# Side-chain swaps in a minibinder against an Apibacter monooxygenase

A methionine sat in the middle of the target site, in a hydrophobic patch bordered by charged side chains and exposed backbone. The target was a monooxygenase from Apibacter, possibly a single domain of it, and the binder was a 65-residue miniprotein that met it with two helices. Nothing was assayed, so every structure and every effect on binding here is a model's prediction.

Target sequence: MILIQLSFDFPPSMMGEELVKVGKDLADSINNEAGFISKIWTENPETGKAGGIYLFENKETAENYMDMHAKRIQGLGIEKFDVQYFSVNETLSKINRGI

Starting binder: PSERELEDLIGTAVPFAGFQLEMATRLIREGKNPAEAREILGMLARTLKSIPDDTRELEAVRAAQ

The two are predicted to dock like this:
Amino acid sequence: MILIQLSFDFPPSMMGEELVKVGKDLADSINNEAGFISKIWTENPETGKAGGIYLFENKETAENYMDMHAKRIQGLGIEKFDVQYFSVNETLSKINRGI
Amino acid sequence: PSERELEDLIGTAVPFAGFQLEMATRLIREGKNPAEAREILGMLARTLKSIPDDTRELEAVRAAQ
Repeated sequence: MILIQLSFDFPPSMMGEELVKVGKDLADSINNEAGFISKIWTENPETGKAGGIYLFENKETAENYMDMHAKRIQGLGIEKFDVQYFSVNETLSKINRGI
Repeated sequence: PSERELEDLIGTAVPFAGFQLEMATRLIREGKNPAEAREILGMLARTLKSIPDDTRELEAVRAAQ
């Protein structure tokens, strides 16, 4: 199980309920991606950071999705973004219901 | 551009450009956050550059929806 941590600068006024207006179809679309498990949409209007926490079954499906999604993000006018990949400690994470 | 890239553009980048314009317009009218309004307009300019010059493929993709 692979976790993706995505982060980028994002205008605070575009966060929250405003983002839902344009983000709903994008959120729906990921549900059908190969190896997709879950996504948490993240935002912090105090720091001007937005992004997501993604869970995928394996590294291949995680990388395949993010290669496509990175191009999409650039097309939204987001030039600079940080992508980090982590293995999930499933035994410990299940104890706390994180998976 | 590929057919998938055109579908992503129509379904994502174009609606997002409208959202960017709406939010920048609101901030400018309110006069509260000129730096953020400029940031949004900068994002919008980059989003608009992602739109292909040839719209025939865009119309074909939309018609297939």

That methionine, target Met14, was surrounded by binder Phe16, Phe19, Gln20 and Met23 from the first helix and Ile40 from the second. Each mutant was made from the working design, meaning the best so far, and a swap was carried forward only if it improved predicted binding.

## Thr25→Ser

Thr25→Ser did not move predicted binding. Neither side chain made steady contact with the target from this spot on the first helix, so the missing methyl group probably had little to contribute.

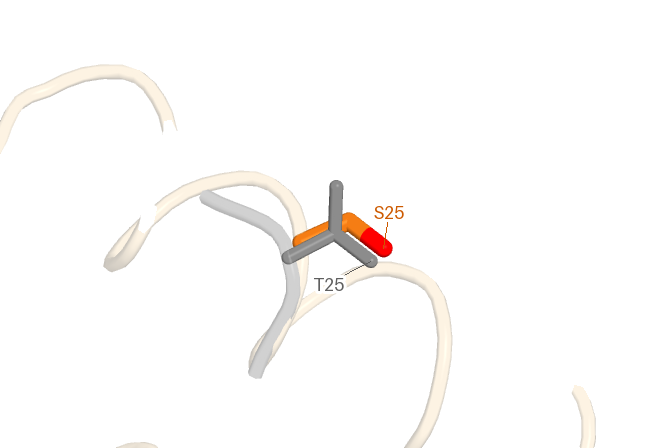
Thr25→Ser, with the old side chain in gray and the new in orange; target residues, blue in close-ups, were too distant to draw. Throughout, dashed lines are the polar contacts of just the one model drawn; the text follows the consensus of the predictions, so the two can differ.

## Arg4→Lys

The Arg4→Lys mutant was predicted to keep the working design's affinity. Early in the first helix, arginine had formed a salt bridge with target Glu33 and rested against target Met68. Lysine kept the charge but neither contact, and binder Thr12 lost touch with target Arg72 and Leu76. These contacts appeared dispensable.

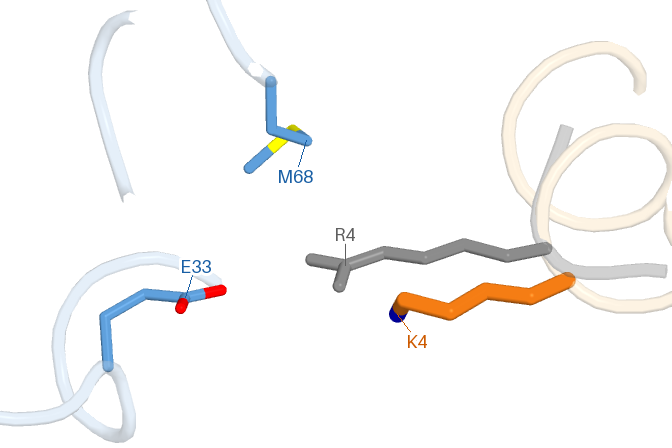
Arg4→Lys beside target Glu33 and Met68.

## Arg26→Tyr

With Arg26→Tyr, the binder was expected to bind far less avidly, and the swap was dropped. This first-helix arginine had paired with target Glu18, a salt bridge that neutral tyrosine cannot make. The mutant could not be placed reliably on the target, so blaming the lost charge or the bulky ring remained an inference.

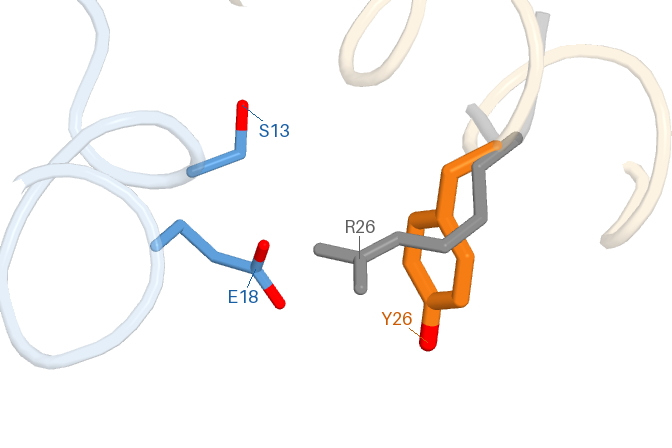
Arg26→Tyr laid onto the earlier design's pose, near target Ser13 and Glu18.

## Glu36→Asp

Glu36→Asp impaired modelled binding and was not kept. From the second helix, both residues hydrogen-bonded to the backbone and side chain of target Ser13. Aspartate, one methylene shorter, leaned on that serine instead of target Pro11, suggesting that reach mattered even with the hydrogen bonds intact.

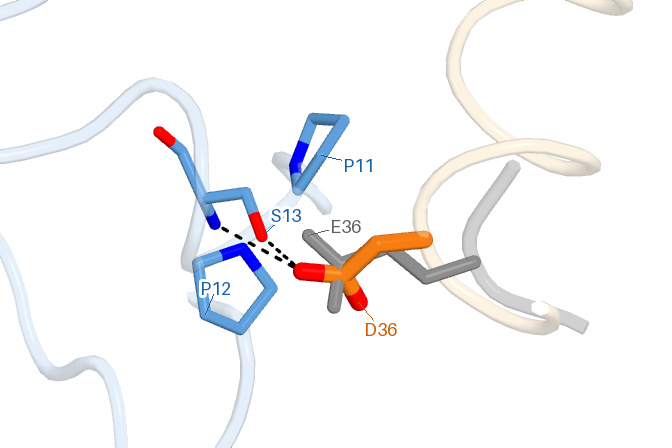
Glu36→Asp with target Pro11, Pro12 and Ser13.

## Arg4→Ser

The Arg4→Ser mutant had about the same computed affinity as the working design. Serine gave up the positive charge along with the contacts to target Glu33 and Met68. As with lysine, losing this salt bridge seemed to cost little.

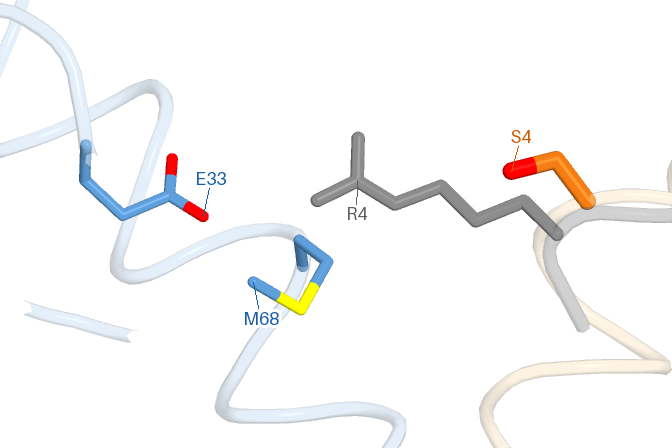
Arg4→Ser beside target Glu33 and Met68.

## Pro1→Met

With Pro1→Met, the binder was predicted to bind far more avidly, and this mutant became the working design. The N-terminal proline had made no lasting contact, whereas methionine lay against target Lys71, and binder Leu9 settled onto target Arg72. Binder Arg4 lost both its contacts, and binder Ser50 stopped packing against target Gly75. Lysine and arginine have long hydrocarbon stems, and covering them with nonpolar side chains may explain the gain.

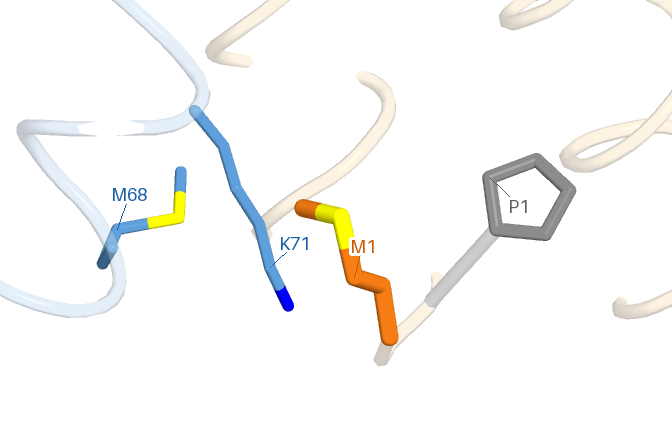
Pro1→Met near target Met68 and Lys71, with the old binder laid onto the new pose.

## Met43→Asn

Met43→Asn weakened predicted binding and was discarded. Methionine had reached from the second helix to target Phe10 and Pro11, while asparagine touched only target Gly77. Binder Phe19 also lost contact with target Leu19. A short, polar amide was probably a poor partner for the nonpolar rings that methionine had covered.

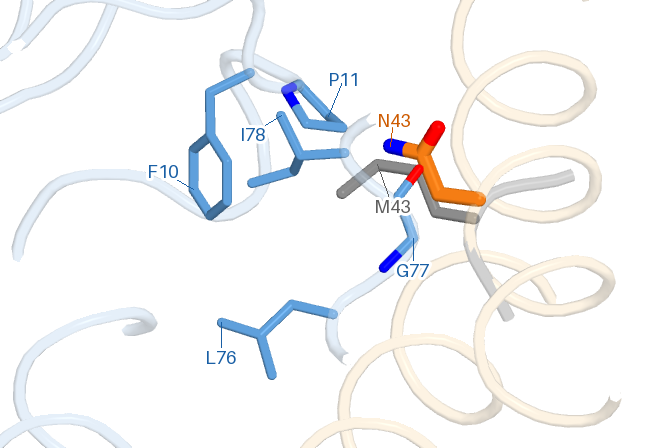
Met43→Asn among target Phe10, Pro11, Leu76, Gly77 and Ile78.

## Met23→Ile

The Met23→Ile mutant was expected to match the working design in affinity. Like methionine, isoleucine sat against target Ser13, Met14 and Glu18, so this first-helix position apparently had room for a branched side chain.

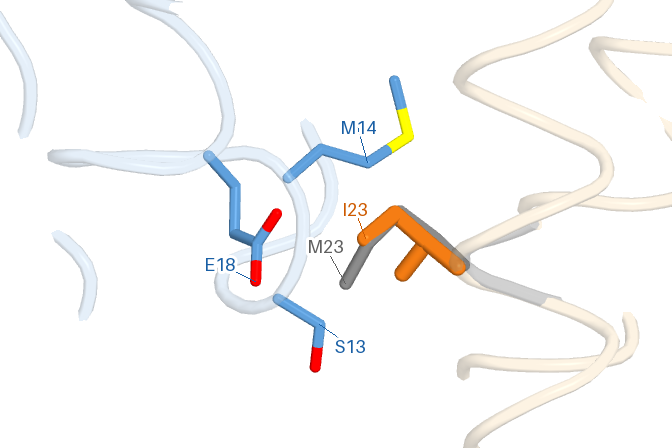
Met23→Ile with target Ser13, Met14 and Glu18.

## Met23→Arg

With Met23→Arg, the binder was modelled to bind much as before. Arginine still lay against target Met14 and Glu18, and added a hydrogen bond to the backbone of target Ser13. It also formed a salt bridge with target Glu18 while binder Arg26 lost its own, so one ion pair may simply have replaced another.

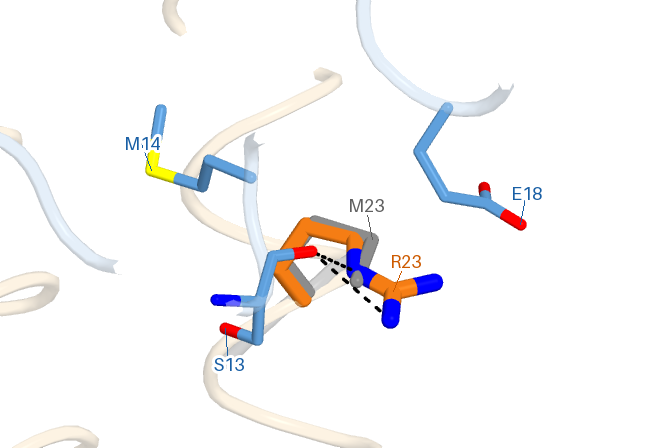
Met23→Arg with target Ser13, Met14 and Glu18.

## Pro52→Ala

Pro52→Ala improved predicted binding and joined Met1 in the working design. Neither residue steadily touched the target. Elsewhere, binder Asp8, Thr47 and Ser50 gained packing against target Met68, Leu76 and Gly75, respectively. Binder Ser50 lost its hydrogen bond to that glycine's backbone, and binder Thr12 came away from target Arg72. Proline disrupts helical hydrogen bonding, so alanine may have let the second helix sit better, though the contacts alone did not establish this.

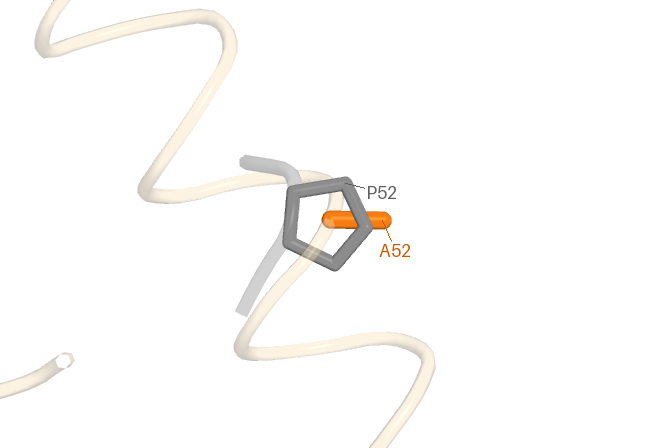
Pro52→Ala, with no target residue near enough to draw.

## Glu39→Asp

The Glu39→Asp mutant retained the working design's predicted affinity. Shortening this second-helix side chain removed its contact with target Pro11. The same loss had accompanied a penalty at binder position 36, a difference the contacts did not explain.

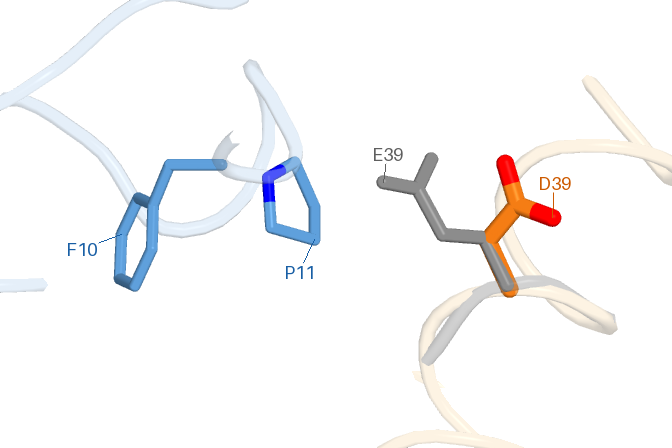
Glu39→Asp near target Phe10 and Pro11.

## Thr47→Ser

With Thr47→Ser, the binder was expected to hold the target about as well as before. Threonine, on the second helix, had hydrogen-bonded to the backbone of target Leu76 and Gly77. Serine bonded to the backbone of target Gly75 instead and stayed against target Leu76, suggesting that either small hydroxyl residue could serve.

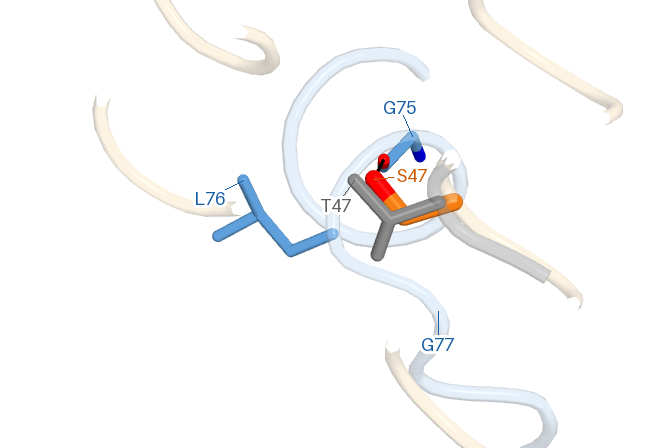
Thr47→Ser beside target Gly75, Leu76 and Gly77.

## Asp8→Ala

Asp8→Ala left computed binding about level. The first helix lost a salt bridge to target Arg72 and a contact with target Met68, while binder Thr12 returned to that arginine. The ion pair may have been worth little, or its loss may have been offset by the regained contact and alanine's preference for helices.

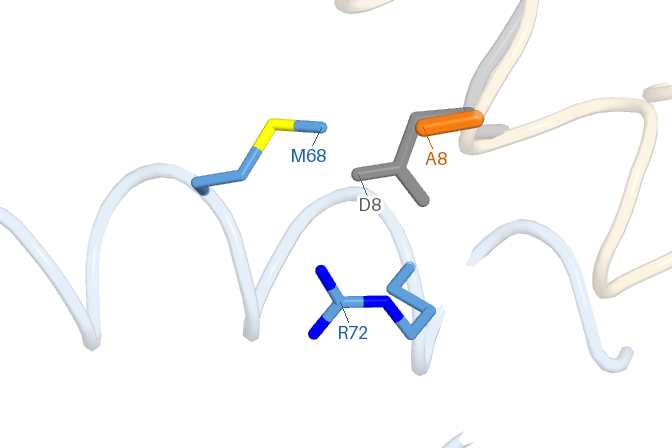
Asp8→Ala near target Met68 and Arg72.

## Phe16→Thr

The Phe16→Thr mutant was predicted to lose affinity and was set aside. From the first helix, the ring had spanned target Phe10, Met14, Val22 and Leu76, and threonine reached only the last of these. Binder Phe19 also slipped off target Leu19. The small side chain probably left the hydrophobic patch underfilled, despite new packing by binder Thr12.

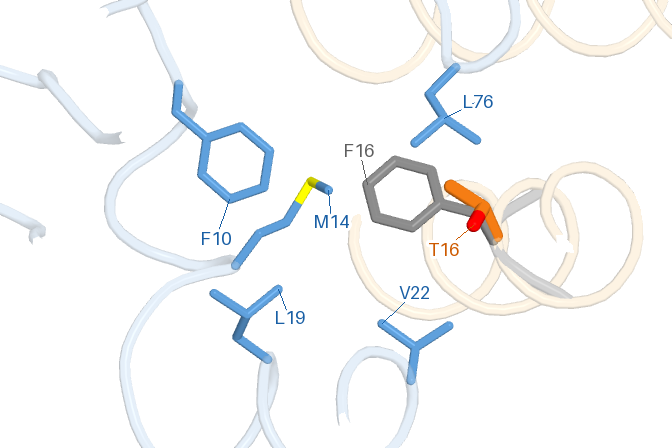
Phe16→Thr among target Phe10, Met14, Leu19, Val22 and Leu76.

## Gln20→Glu

With Gln20→Glu, the binder was predicted to bind about as avidly as before. This first-helix glutamine had rested on target Met14 and hydrogen-bonded to the backbone of target Leu76. Glutamate, which lacks the amide donor, only grazed both, so those contacts seemed to add little.

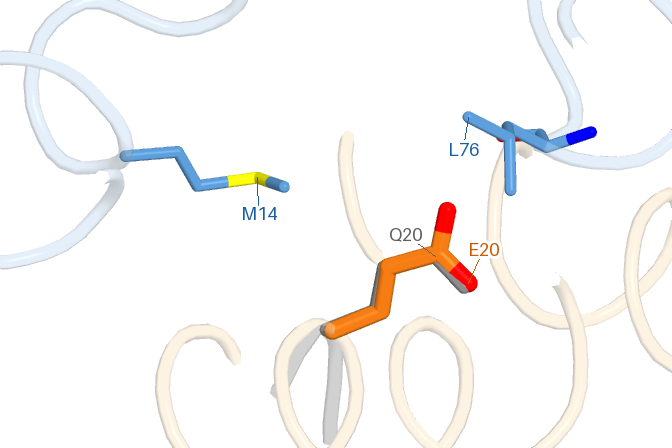
Gln20→Glu with target Met14 and Leu76.

## Phe19→Tyr

Phe19→Tyr made no real difference to modelled binding. The first-helix ring still covered target Met14, Glu18, Leu19 and Val22, and tyrosine added hydrogen bonds to the backbone of target Met14 and Leu19. These may only have repaid the cost of taking the hydroxyl out of water.

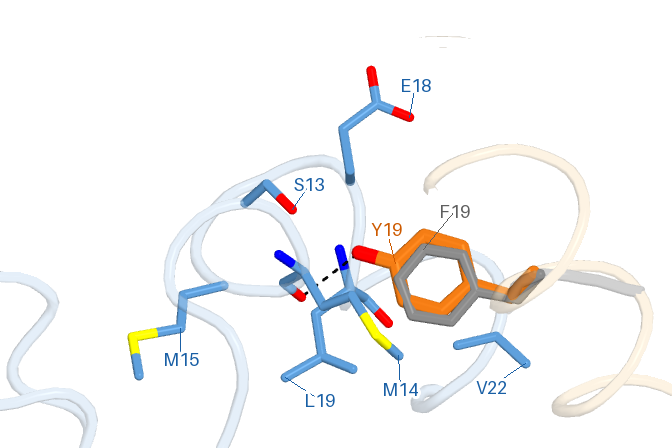
Phe19→Tyr among target residues including Met14, Glu18, Leu19 and Val22.

## Met43→Leu

The Met43→Leu mutant was expected to keep the working design's affinity. Leucine lost target Phe10 but held target Pro11 and reached target Gly77 and Ile78. Set beside the asparagine result, this suggested that nonpolar bulk mattered more here than exact shape.

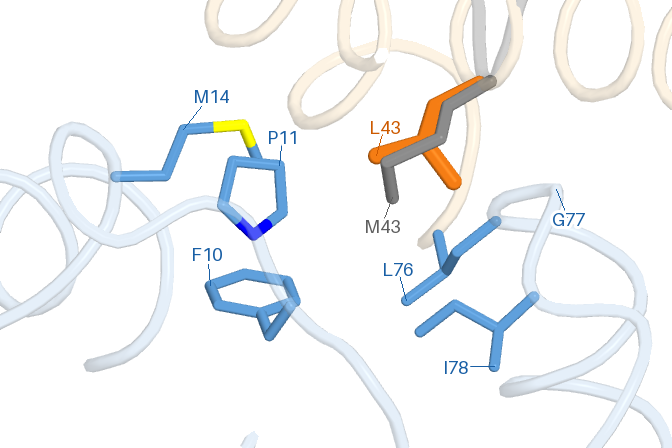
Met43→Leu among target residues including Phe10, Pro11, Gly77 and Ile78.

## Met23→Asn

With Met23→Asn, predicted binding stayed much the same. Asparagine remained against target Met14 but let go of target Ser13 and Glu18. Binder Arg26 gained a hydrogen bond to the backbone of target Ser13, and binder Met43 reached target Met14, so neighbours may have compensated.

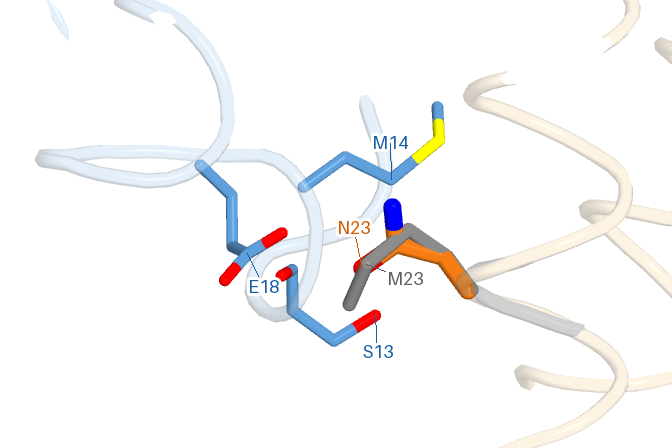
Met23→Asn with target Ser13, Met14 and Glu18.

## The final design

The best design carried Pro1→Met and Pro52→Ala. It was predicted to bind far better than the starting binder, and its interface was modelled with confidence.

Final binder: MSERELEDLIGTAVPFAGFQLEMATRLIREGKNPAEAREILGMLARTLKSIADDTRELEAVRAAQ

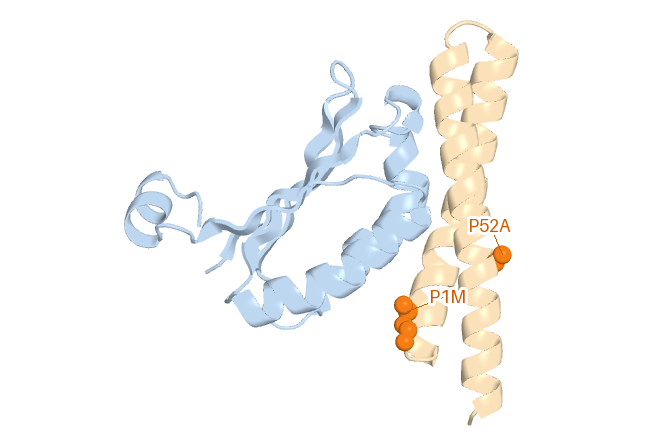
The final complex, with the target in pale blue, the binder in pale orange and the side chains from Pro1→Met and Pro52→Ala as orange spheres.

## What this target wanted from a binder

The predictions favored large nonpolar side chains over the patch around target Met14. That meant a ring at binder position 16, where threonine fell short, and methionine or leucine at 43, where asparagine did. Phenylalanine and tyrosine served equally at binder position 19.

Around that patch, they favored binder Glu36 reaching target Pro11 and Ser13, and an arginine paired with target Glu18. Aspartate at binder position 36 and especially tyrosine at 26 were choices to avoid. Both predicted gains came from replacing binder prolines, with Met1 lying against target Lys71 and Ala52 possibly steadying the second helix.

Binder positions 4, 8, 20, 23, 25, 39 and 47 tolerated the swaps tried. The mutants that added hydrogen bonds at binder positions 19 and 23 brought no predicted gain, so a new polar contact alone was a poor guide to a better design.